The surface that this binder covers is mostly helical and largely greasy, rich in leucine, phenylalanine and tryptophan, with charged and polar residues scattered among them. It belongs to a bacterial WXG100 family type VII secretion target. Every structure and every outcome described here is a model's prediction, not a laboratory measurement.

Target sequence: MLSSVILFSAPRVGAAGRTGNAATPTSHRAERTDSMGLTLGLTPEEMRTLARQFTTKAGEVRAIEASITNLLEGTSWTGRRASEFRSAWNGPFRRSLAQLAEELDKNAGYINDVTTSTESALN

Starting binder, a 76-residue minibinder: EEEEEEDEEEDREFPERLRKQLKELLSLLEEVAKLAKKAKKHIRKGSSSDLSRMSNSIEKNAANLKRIIKKFAKKE

Backbone model:
Amino acid sequence: MLSSVILFSAPRVGAAGRTGNAATPTSHRAERTDSMGLTLGLTPEEMRTLARQFTTKAGEVRAIEASITNLLEGTSWTGRRASEFRSAWNGPFRRSLAQLAEELDKNAGYINDVTTSTESALN
Amino acid sequence: EEEEEEDEEEDREFPERLRKQLKELLSLLEEVAKLAKKAKKHIRKGSSSDLSRMSNSIEKNAANLKRIIKKFAKKE
């Protein structure tokens, strides 16, 4: 809750000078046409396609991470190289992959939010 | 008929199945990096620092992961 309110309470729109009451941060400001995706000629459809690509990749990253983790658990591969890989995999590697998938999903969500806000402003 | 599996067991080559999975991961990371570059190209540089920063992080993470994975997938 507070996160959304924070976005609302800290608009860069110059709330310092005017209250911008009707200027709610995201929805109706989209008339600036320079929301994210439309700036480079991307249509809402192209924005949704881009967002879906991010979501798809996030799922693929999570799926292959799980597949490799399961493979390592079911394999009795041992030795110095195996120990090094298992240590890297179960520590920083999995964490980096999880962060990567999360970042991909966040990009998708942001793109979708902007696209939806733009379309809503055009009622 | 001489089965022998000795010293080299610990230092055995990467399991074939794991190597295939790592190759798939390498390919996926390449696609992720390209997607992040594509998104950056379409996103105004100053439109959102969070999105630009996350896209840069995605490219960097993907590149690092590819480099490390290549080391483990390499055979001697």

The binder had three helices, and the second and third did most of the work. From helix 2, L18, L22, L25, V32 and L35 lay against a greasy strip of the target that included F54, I64, L71, F85 and L97. From helix 3, I58, L65, I68, I69 and F72 covered the target's L100, L104, F93 and F85. Polar contacts sat among them: the binder's Q21 hydrogen-bonded to the target's S67, S55 to N107 and S57 to E103, while E31 formed a salt bridge with K57. This design was the first current lead, and each variant below was compared with the lead of its moment.

The first variant carried two mutations, E to A at position 13 and L to T at position 28. E13, in the loop before helix 2, only grazed the target's W77, while L28, on helix 2, rested against E60 and V61. The pair was predicted to be tolerated, with no clear change in binding, so the lead stayed as it was. A13 had no steady contact and T28 touched I64 instead. Threonine is smaller and more polar than leucine, but it still found a greasy neighbor, which may be why little was lost.

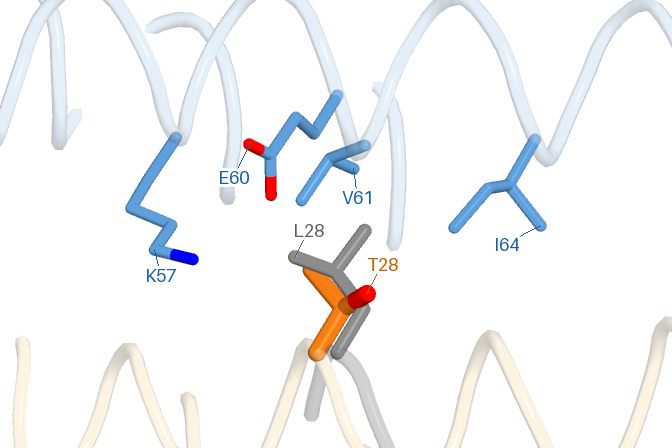
L to T at position 28, with the old side chain in gray, the new one in orange and the target's K57, E60, V61 and I64 in blue. Here and below, any dashes link polar atoms that lie close in one sampled model; the text follows the consensus of the predictions, so the two can differ.

Next came D to E at position 11, L to I at position 25 and L to F at position 65. D11, on helix 1, skimmed the target's T78, G79 and R81. L25 sat against I64, I68, W89 and L97, and L65, on helix 3, against F93, S96 and L97. Together they were predicted to be tolerated, and the lead was kept. I25 held only I64 and L97, whereas F65 kept all three of its partners. All the swaps preserved charge or greasiness, which probably explains the small effect.

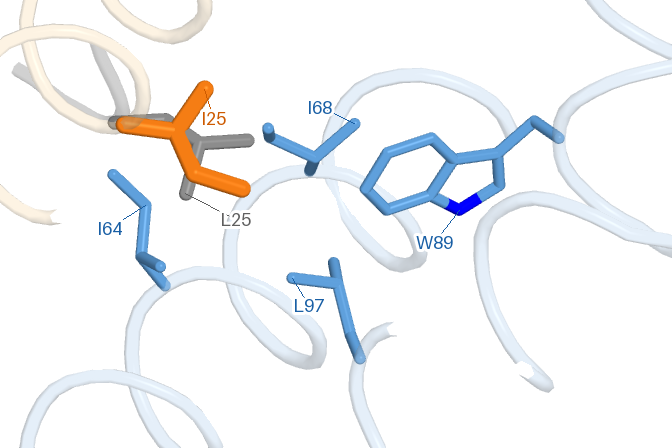
L to I at position 25, shown with the target's I64, I68, W89 and L97.

The following variant combined E to Q at position 10, K to A at position 41 and I to L at position 58. E10, on helix 1, touched the target's G79; K41, on helix 2, touched nothing steadily; I58, on helix 3, lay against L100, E103 and L104. Binding was predicted to be essentially unchanged, and none of the three was carried forward. L58 gave up E103 but reached F54, while Q10 brushed W77. Leucine and isoleucine are similar in size and greasiness, so a near-even trade is unsurprising.

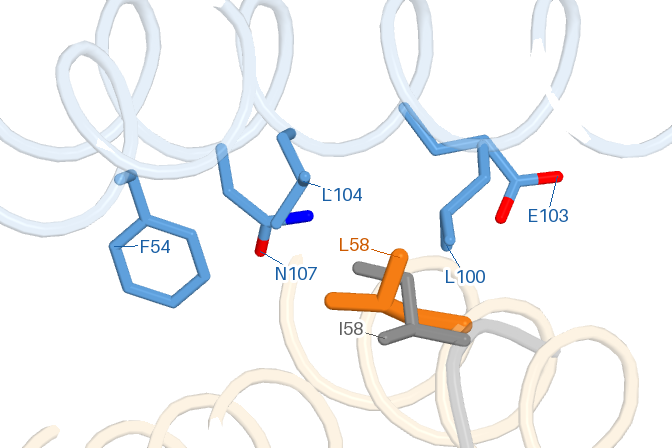
I to L at position 58, shown with the target's F54, L100, E103, L104 and N107.

I to L at position 58 was then paired with E to L at position 31. E31, on helix 2, made the salt bridge with the target's K57 but also sat close to E60, a like charge. This variant was predicted to be neither stronger nor weaker, and the lead did not change. L31 still lay along K57 without the salt bridge, and L58 kept all the old contacts of I58. Losing an attraction and a repulsion together may have roughly balanced out.

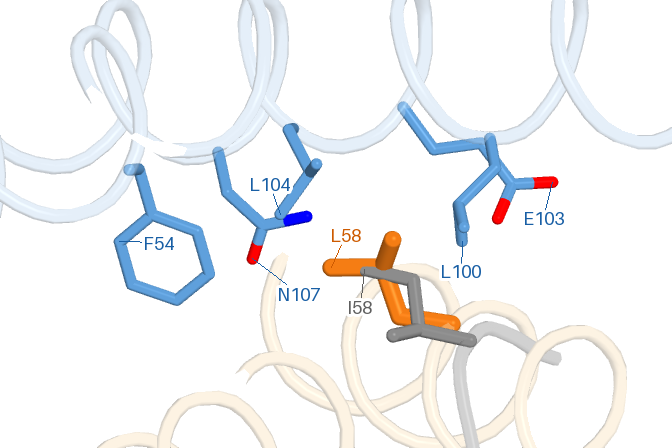
I to L at position 58, here made alongside a mutation at position 31, with the target's F54, L100, E103, L104 and N107.

Three mutations came next: I to L at position 43, R to Y at position 44 and M to F at position 54. I43 and R44, in the loop between helices 2 and 3, met the target's L40 (lightly) and T39, and M54, on helix 3, rested on K106. The set was predicted to be tolerated, with no gain, and was set aside. L43 reached M47 and I111, Y44 only skimmed L40, and F54 moved to E103. One contact had been exchanged for another at position 54, so its larger aromatic ring brought no evident advantage.

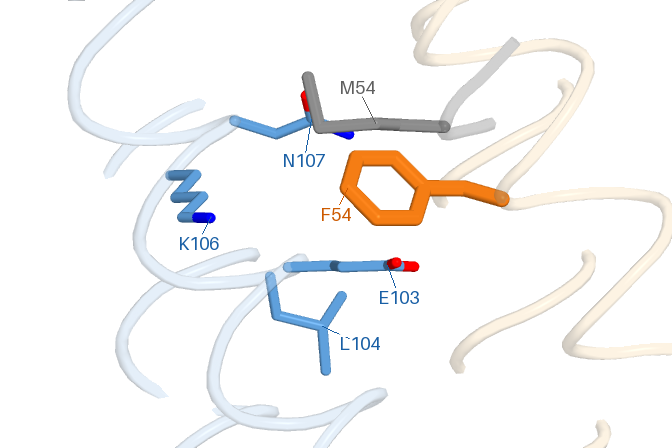
M to F at position 54, shown with the target's E103, L104, K106 and N107.

The next variant joined D to W at position 11 and L to Y at position 18. D11 skimmed T78, G79 and R81 on the target, and L18, near the start of helix 2, was pressed against L71, W77 and F85. Predicted binding was about level with the current lead, which stayed in place. W11 lay on R81. Y18 lost W77 but gained I68 and L72, and its side chain hydrogen-bonded to the backbone of L71 and L72. Tyrosine is both aromatic and polar, which may be how it made up for the leucine.

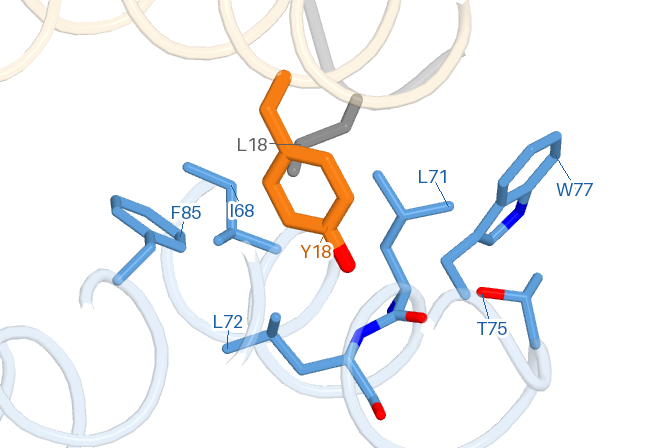
L to Y at position 18, shown with the target's I68, L71, L72, T75, W77 and F85.

Positions 31 and 58 were then changed together again, E to V and I to Y. As before, E31 paired with the target's K57 near E60, and I58 covered L100, E103 and L104. This variant too was predicted to be tolerated, and it was not carried forward. V31 stayed against K57, but Y58 had no steady contact at all. The contacts do not explain why losing those of I58 cost so little, although N61 of the binder did pick up F93.

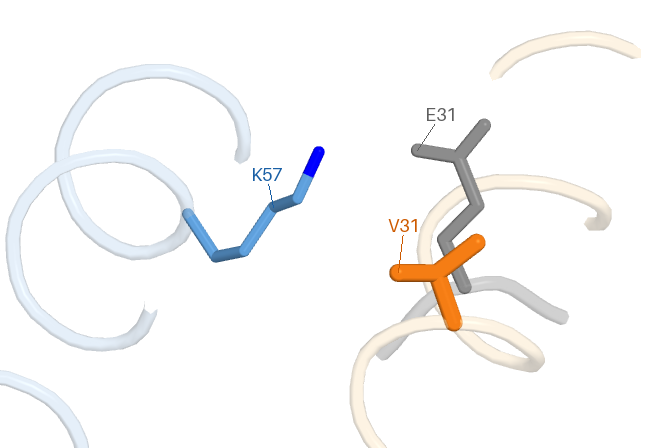
E to V at position 31, with the old binder laid onto the new pose and the target's K57 drawn.

E to H at position 13 and L to V at position 35 followed. E13 grazed the target's W77, and L35, on helix 2, sat against Q53 and F54. No meaningful change in binding was predicted, so the lead held. H13 had no steady contact, and V35 kept both partners of L35. Valine is smaller but equally greasy, which probably suited this spot well enough.

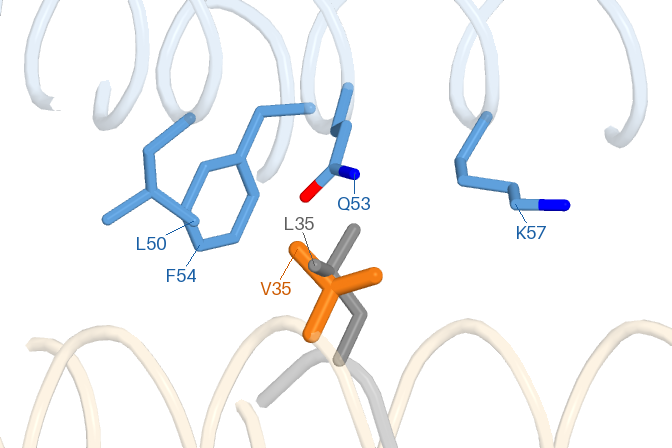
L to V at position 35, shown with the target's L50, Q53, F54 and K57.

The next pair was K to R at position 38 and S to A at position 47. K38, late in helix 2, lay against the target's L50, while S47, in the loop before helix 3, touched nothing steadily. The variant was predicted to be neutral, and the lead was unchanged. R38 traded L50 for a hydrogen bond to Q53, and A47 remained without contact. Arginine keeps the positive charge of lysine, so a mild result is reasonable.

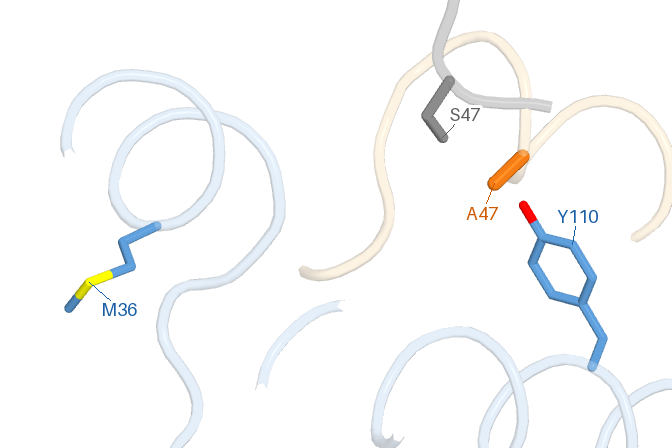
S to A at position 47, shown with the target's M36 and Y110.

E to Y at position 13 was then tried with F to L at position 72. E13 again grazed W77, and F72, near the end of helix 3, covered the target's E84 and F85. Predicted binding stayed about the same, and neither mutation was kept. Y13 found no steady contact, and L72 held F85 but not E84. Leucine is still greasy, which may be enough beside a phenylalanine.

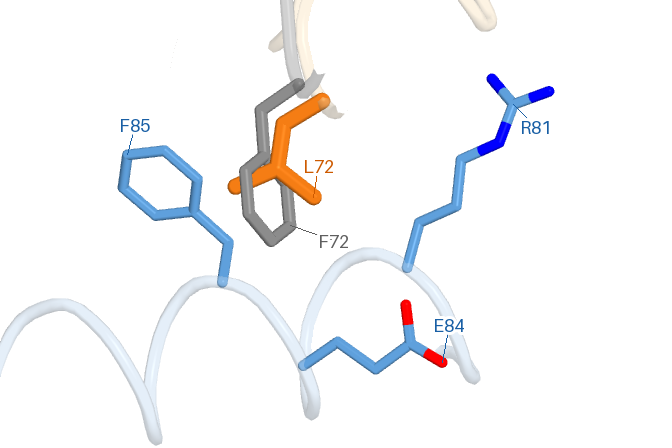
F to L at position 72, shown with the target's R81, E84 and F85.

Another variant brought E to N at position 2, R to M at position 17 and M to L at position 54. E2, on helix 1, touched nothing steadily; R17, at the start of helix 2, rested on the target's L71; M54 rested on K106. This variant is expected to be a stronger binder, and it became the current lead, with all three mutations carried forward. N2 still touched nothing and M17 kept L71, but L54 now met E103, K106, N107 and Y110. Those wider contacts are a plausible source of the gain, though no variant isolated them from the other two changes.

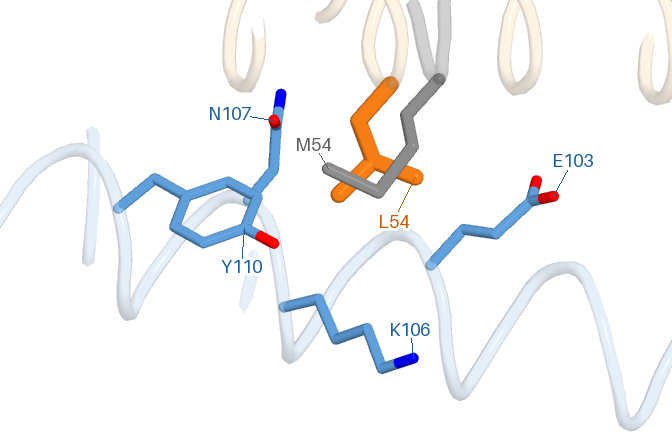
M to L at position 54, shown with the target's E103, K106, N107 and Y110.

On this new lead, K to E at position 38 was combined with S to V at position 55. K38 lay against the target's L50, and S55, on helix 3, hydrogen-bonded to N107. The variant was predicted to be tolerated, but it brought no improvement and the lead stayed. Neither new side chain had a steady contact, and the binder shifted on the target. L35 and A39 both reached L50 in the new pose, which may have offset the lost hydrogen bond.

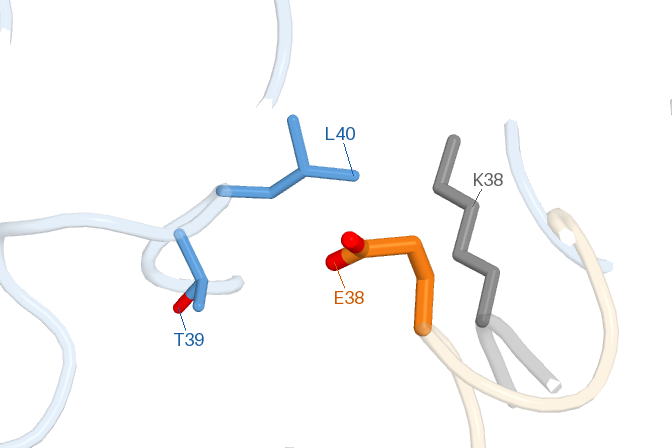
K to E at position 38, with the old binder laid onto the new pose and the target's T39 and L40 drawn.

Then came E to L at position 9, L to Q at position 35 and N to T at position 61. E9, on helix 1, skimmed T78 and G79; L35 covered Q53, F54 and K57; N61, on helix 3, lay against the target's L100. Binding was predicted to hold steady, and the lead did too. L9 touched nothing steadily, Q35 kept all three partners, and T61 moved to F93. Glutamine is polar but close to leucine in size, which may be why those contacts survived.

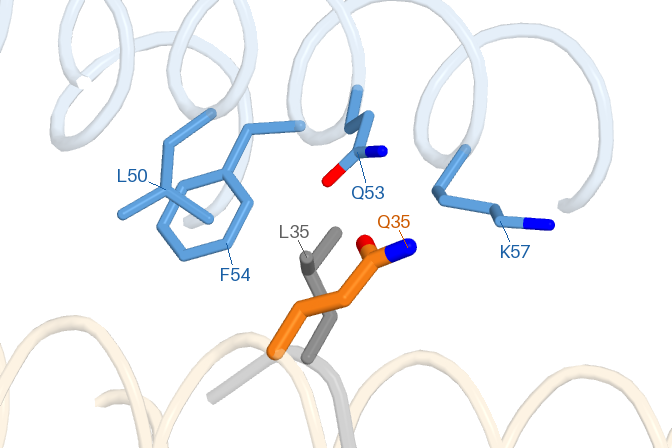
L to Q at position 35, shown with the target's L50, Q53, F54 and K57.

E to G at position 9 was next paired with L to F at position 54. E9 skimmed T78 and G79, and L54 held the target's E103, K106, N107 and Y110. The pair was predicted to weaken binding, and the lead was retained. G9 had no steady contact, and F54 kept only N107 and Y110. The bulkier ring may fit less well than leucine here, but glycine, which tends to loosen helices, could share the blame.

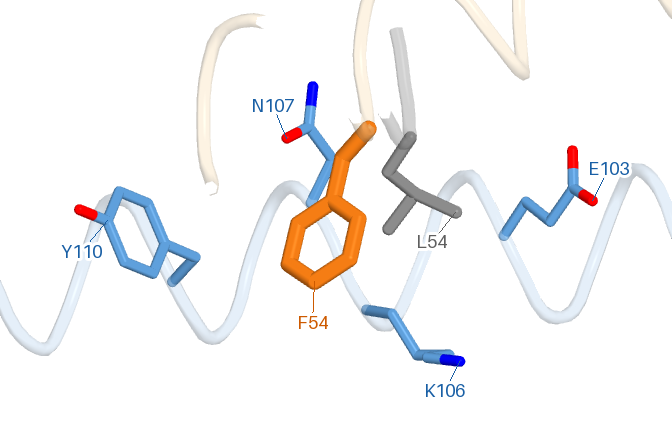
L to F at position 54, shown with the target's E103, K106, N107 and Y110.

A set of three greasy swaps followed: V to F at position 32, L to I at position 35 and L to V at position 65. V32, on helix 2, touched K57, L100 and L104; L35 touched Q53, F54 and K57; L65 covered the target's F93, S96 and L97. This variant is expected to be a weaker binder, and it was dropped. The binder shifted, F32 exchanged L100 for V61, I35 lost Q53, and V65 lost every steady contact. Valine's smaller size may have left position 65 short of its partners, but the three effects cannot be separated.

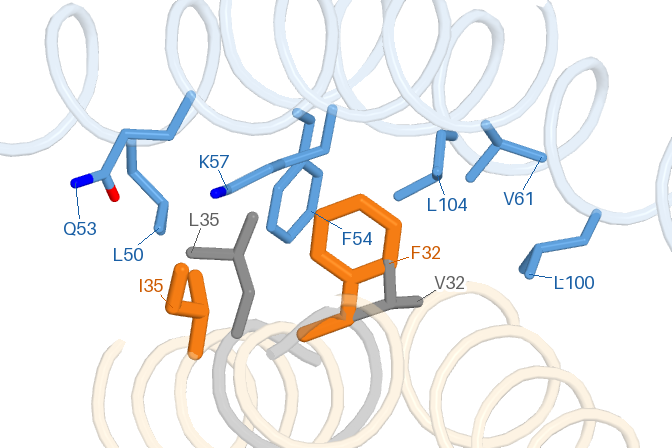
V to F at position 32 and L to I at position 35, shown with the target's L50, Q53, F54, K57, V61, L100 and L104.

The next variant held D to N at position 50, L to M at position 51 and L to E at position 65. D50 and L51, at the start of helix 3, met Y110, with L51 also on N107 and I111, while L65 covered F93, S96 and L97 on the target. Together they were predicted to be damaging, and the lead stood. N50 kept Y110, M51 swapped N107 for L40, and E65 hydrogen-bonded to S96 but lost L97. A charged side chain suits greasy F93 and L97 poorly, a likely but unisolated cause.

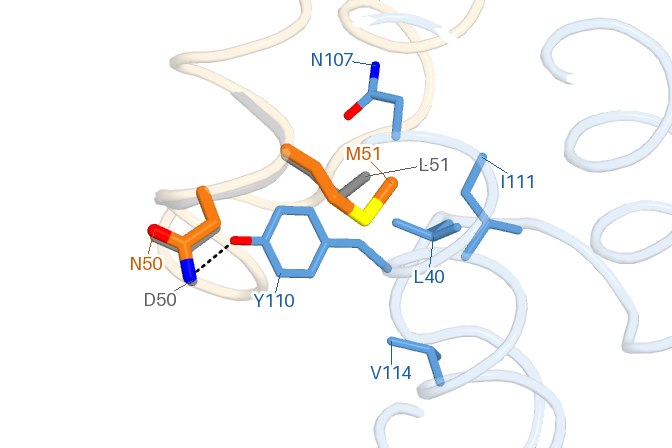
L to M at position 51 and D to N at position 50, shown with the target's L40, N107, Y110, I111 and V114.

E to A at position 10, L to W at position 22 and K to M at position 75 were tried together. In the current lead, E10 grazed the target's R80 and R81, L22, on helix 2, lay on F85, and K75, near the end of helix 3, lay on R81. The variant was predicted to weaken binding and was not carried forward. The backbone of A10 hydrogen-bonded to W77, W22 stayed on F85, and M75 only skimmed R81. Removing the negative charge of E10 near two arginines may have hurt, but the contacts do not settle which change mattered.

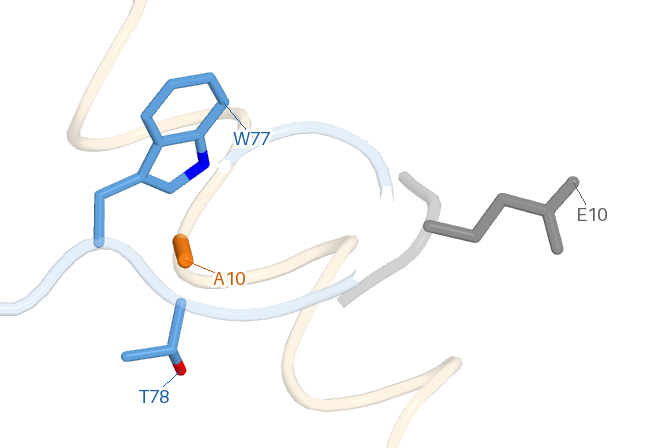
E to A at position 10, with the old binder laid onto the new pose and the target's W77 and T78 drawn.

K to E at position 70 and E to L at position 76 came next. K70, on helix 3, had no steady contact, and neither did E76, in the tail after that helix, whose salt bridge with the target's R81 in the starting design was absent from the current lead. The pair was predicted to strengthen binding, and both mutations were carried forward. E70 still touched nothing, while L76 settled against W77 and F85. A greasy side chain suits those two aromatic residues, so L76 probably contributed, although E70 was never tested apart from it.

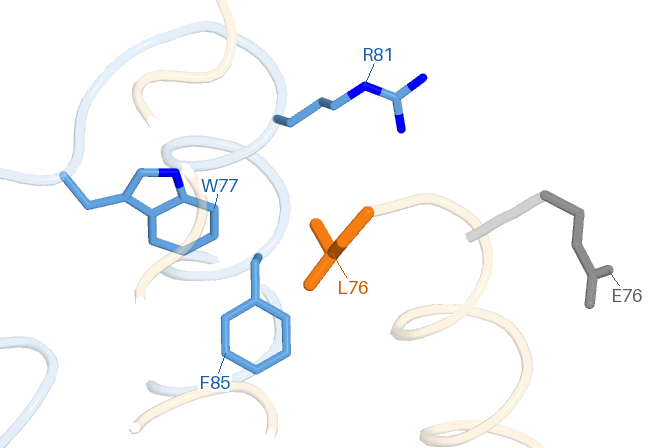
E to L at position 76, with the old binder laid onto the new pose and the target's W77, R81 and F85 drawn.

That variant was the overall best, and it is expected to be a far stronger binder than the starting design. It differs from the start by N2, M17, L54, E70 and L76.

Final binder: ENEEEEDEEEDREFPEMLRKQLKELLSLLEEVAKLAKKAKKHIRKGSSSDLSRLSNSIEKNAANLKRIIEKFAKKL

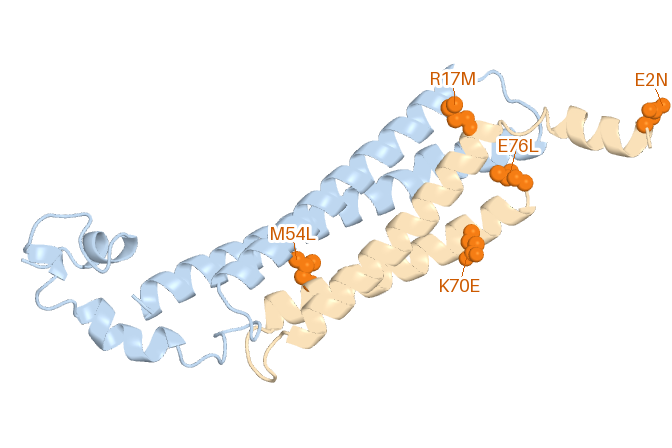
The whole final complex, with the target in pale blue, the binder in pale orange and the side chains that differ from the start as orange spheres.

For this target, the predictions favor a binder whose second and third helices present a nearly continuous greasy face. On helix 2, positions 18, 22, 25, 32 and 35 carry much of it, meeting the target's L71, F85, I64, L100 and F54 in turn. On helix 3, positions 51, 54, 58, 65, 68, 69 and 72 do the same along Y110, L104, L97 and F93. Leucine looked best at position 54, where methionine was in the weaker starting design and phenylalanine brought no gain in one setting and a predicted loss in another, always with other changes present. A greasy side chain at position 76 is also favored, beside W77 and F85.

Some places were forgiving. Position 13 accepted alanine, histidine and tyrosine, position 58 accepted leucine and even tyrosine, and position 31 did without its salt bridge to K57, all without a clear predicted cost. At position 65, leucine or phenylalanine is the safer choice, since valine and glutamate appeared only in variants predicted to be weaker. The predictions therefore advise against shrinking that side chain or giving it a charge, and against phenylalanine in place of leucine at position 54. Because mutations were made in groups, these remain likely lessons rather than proven ones.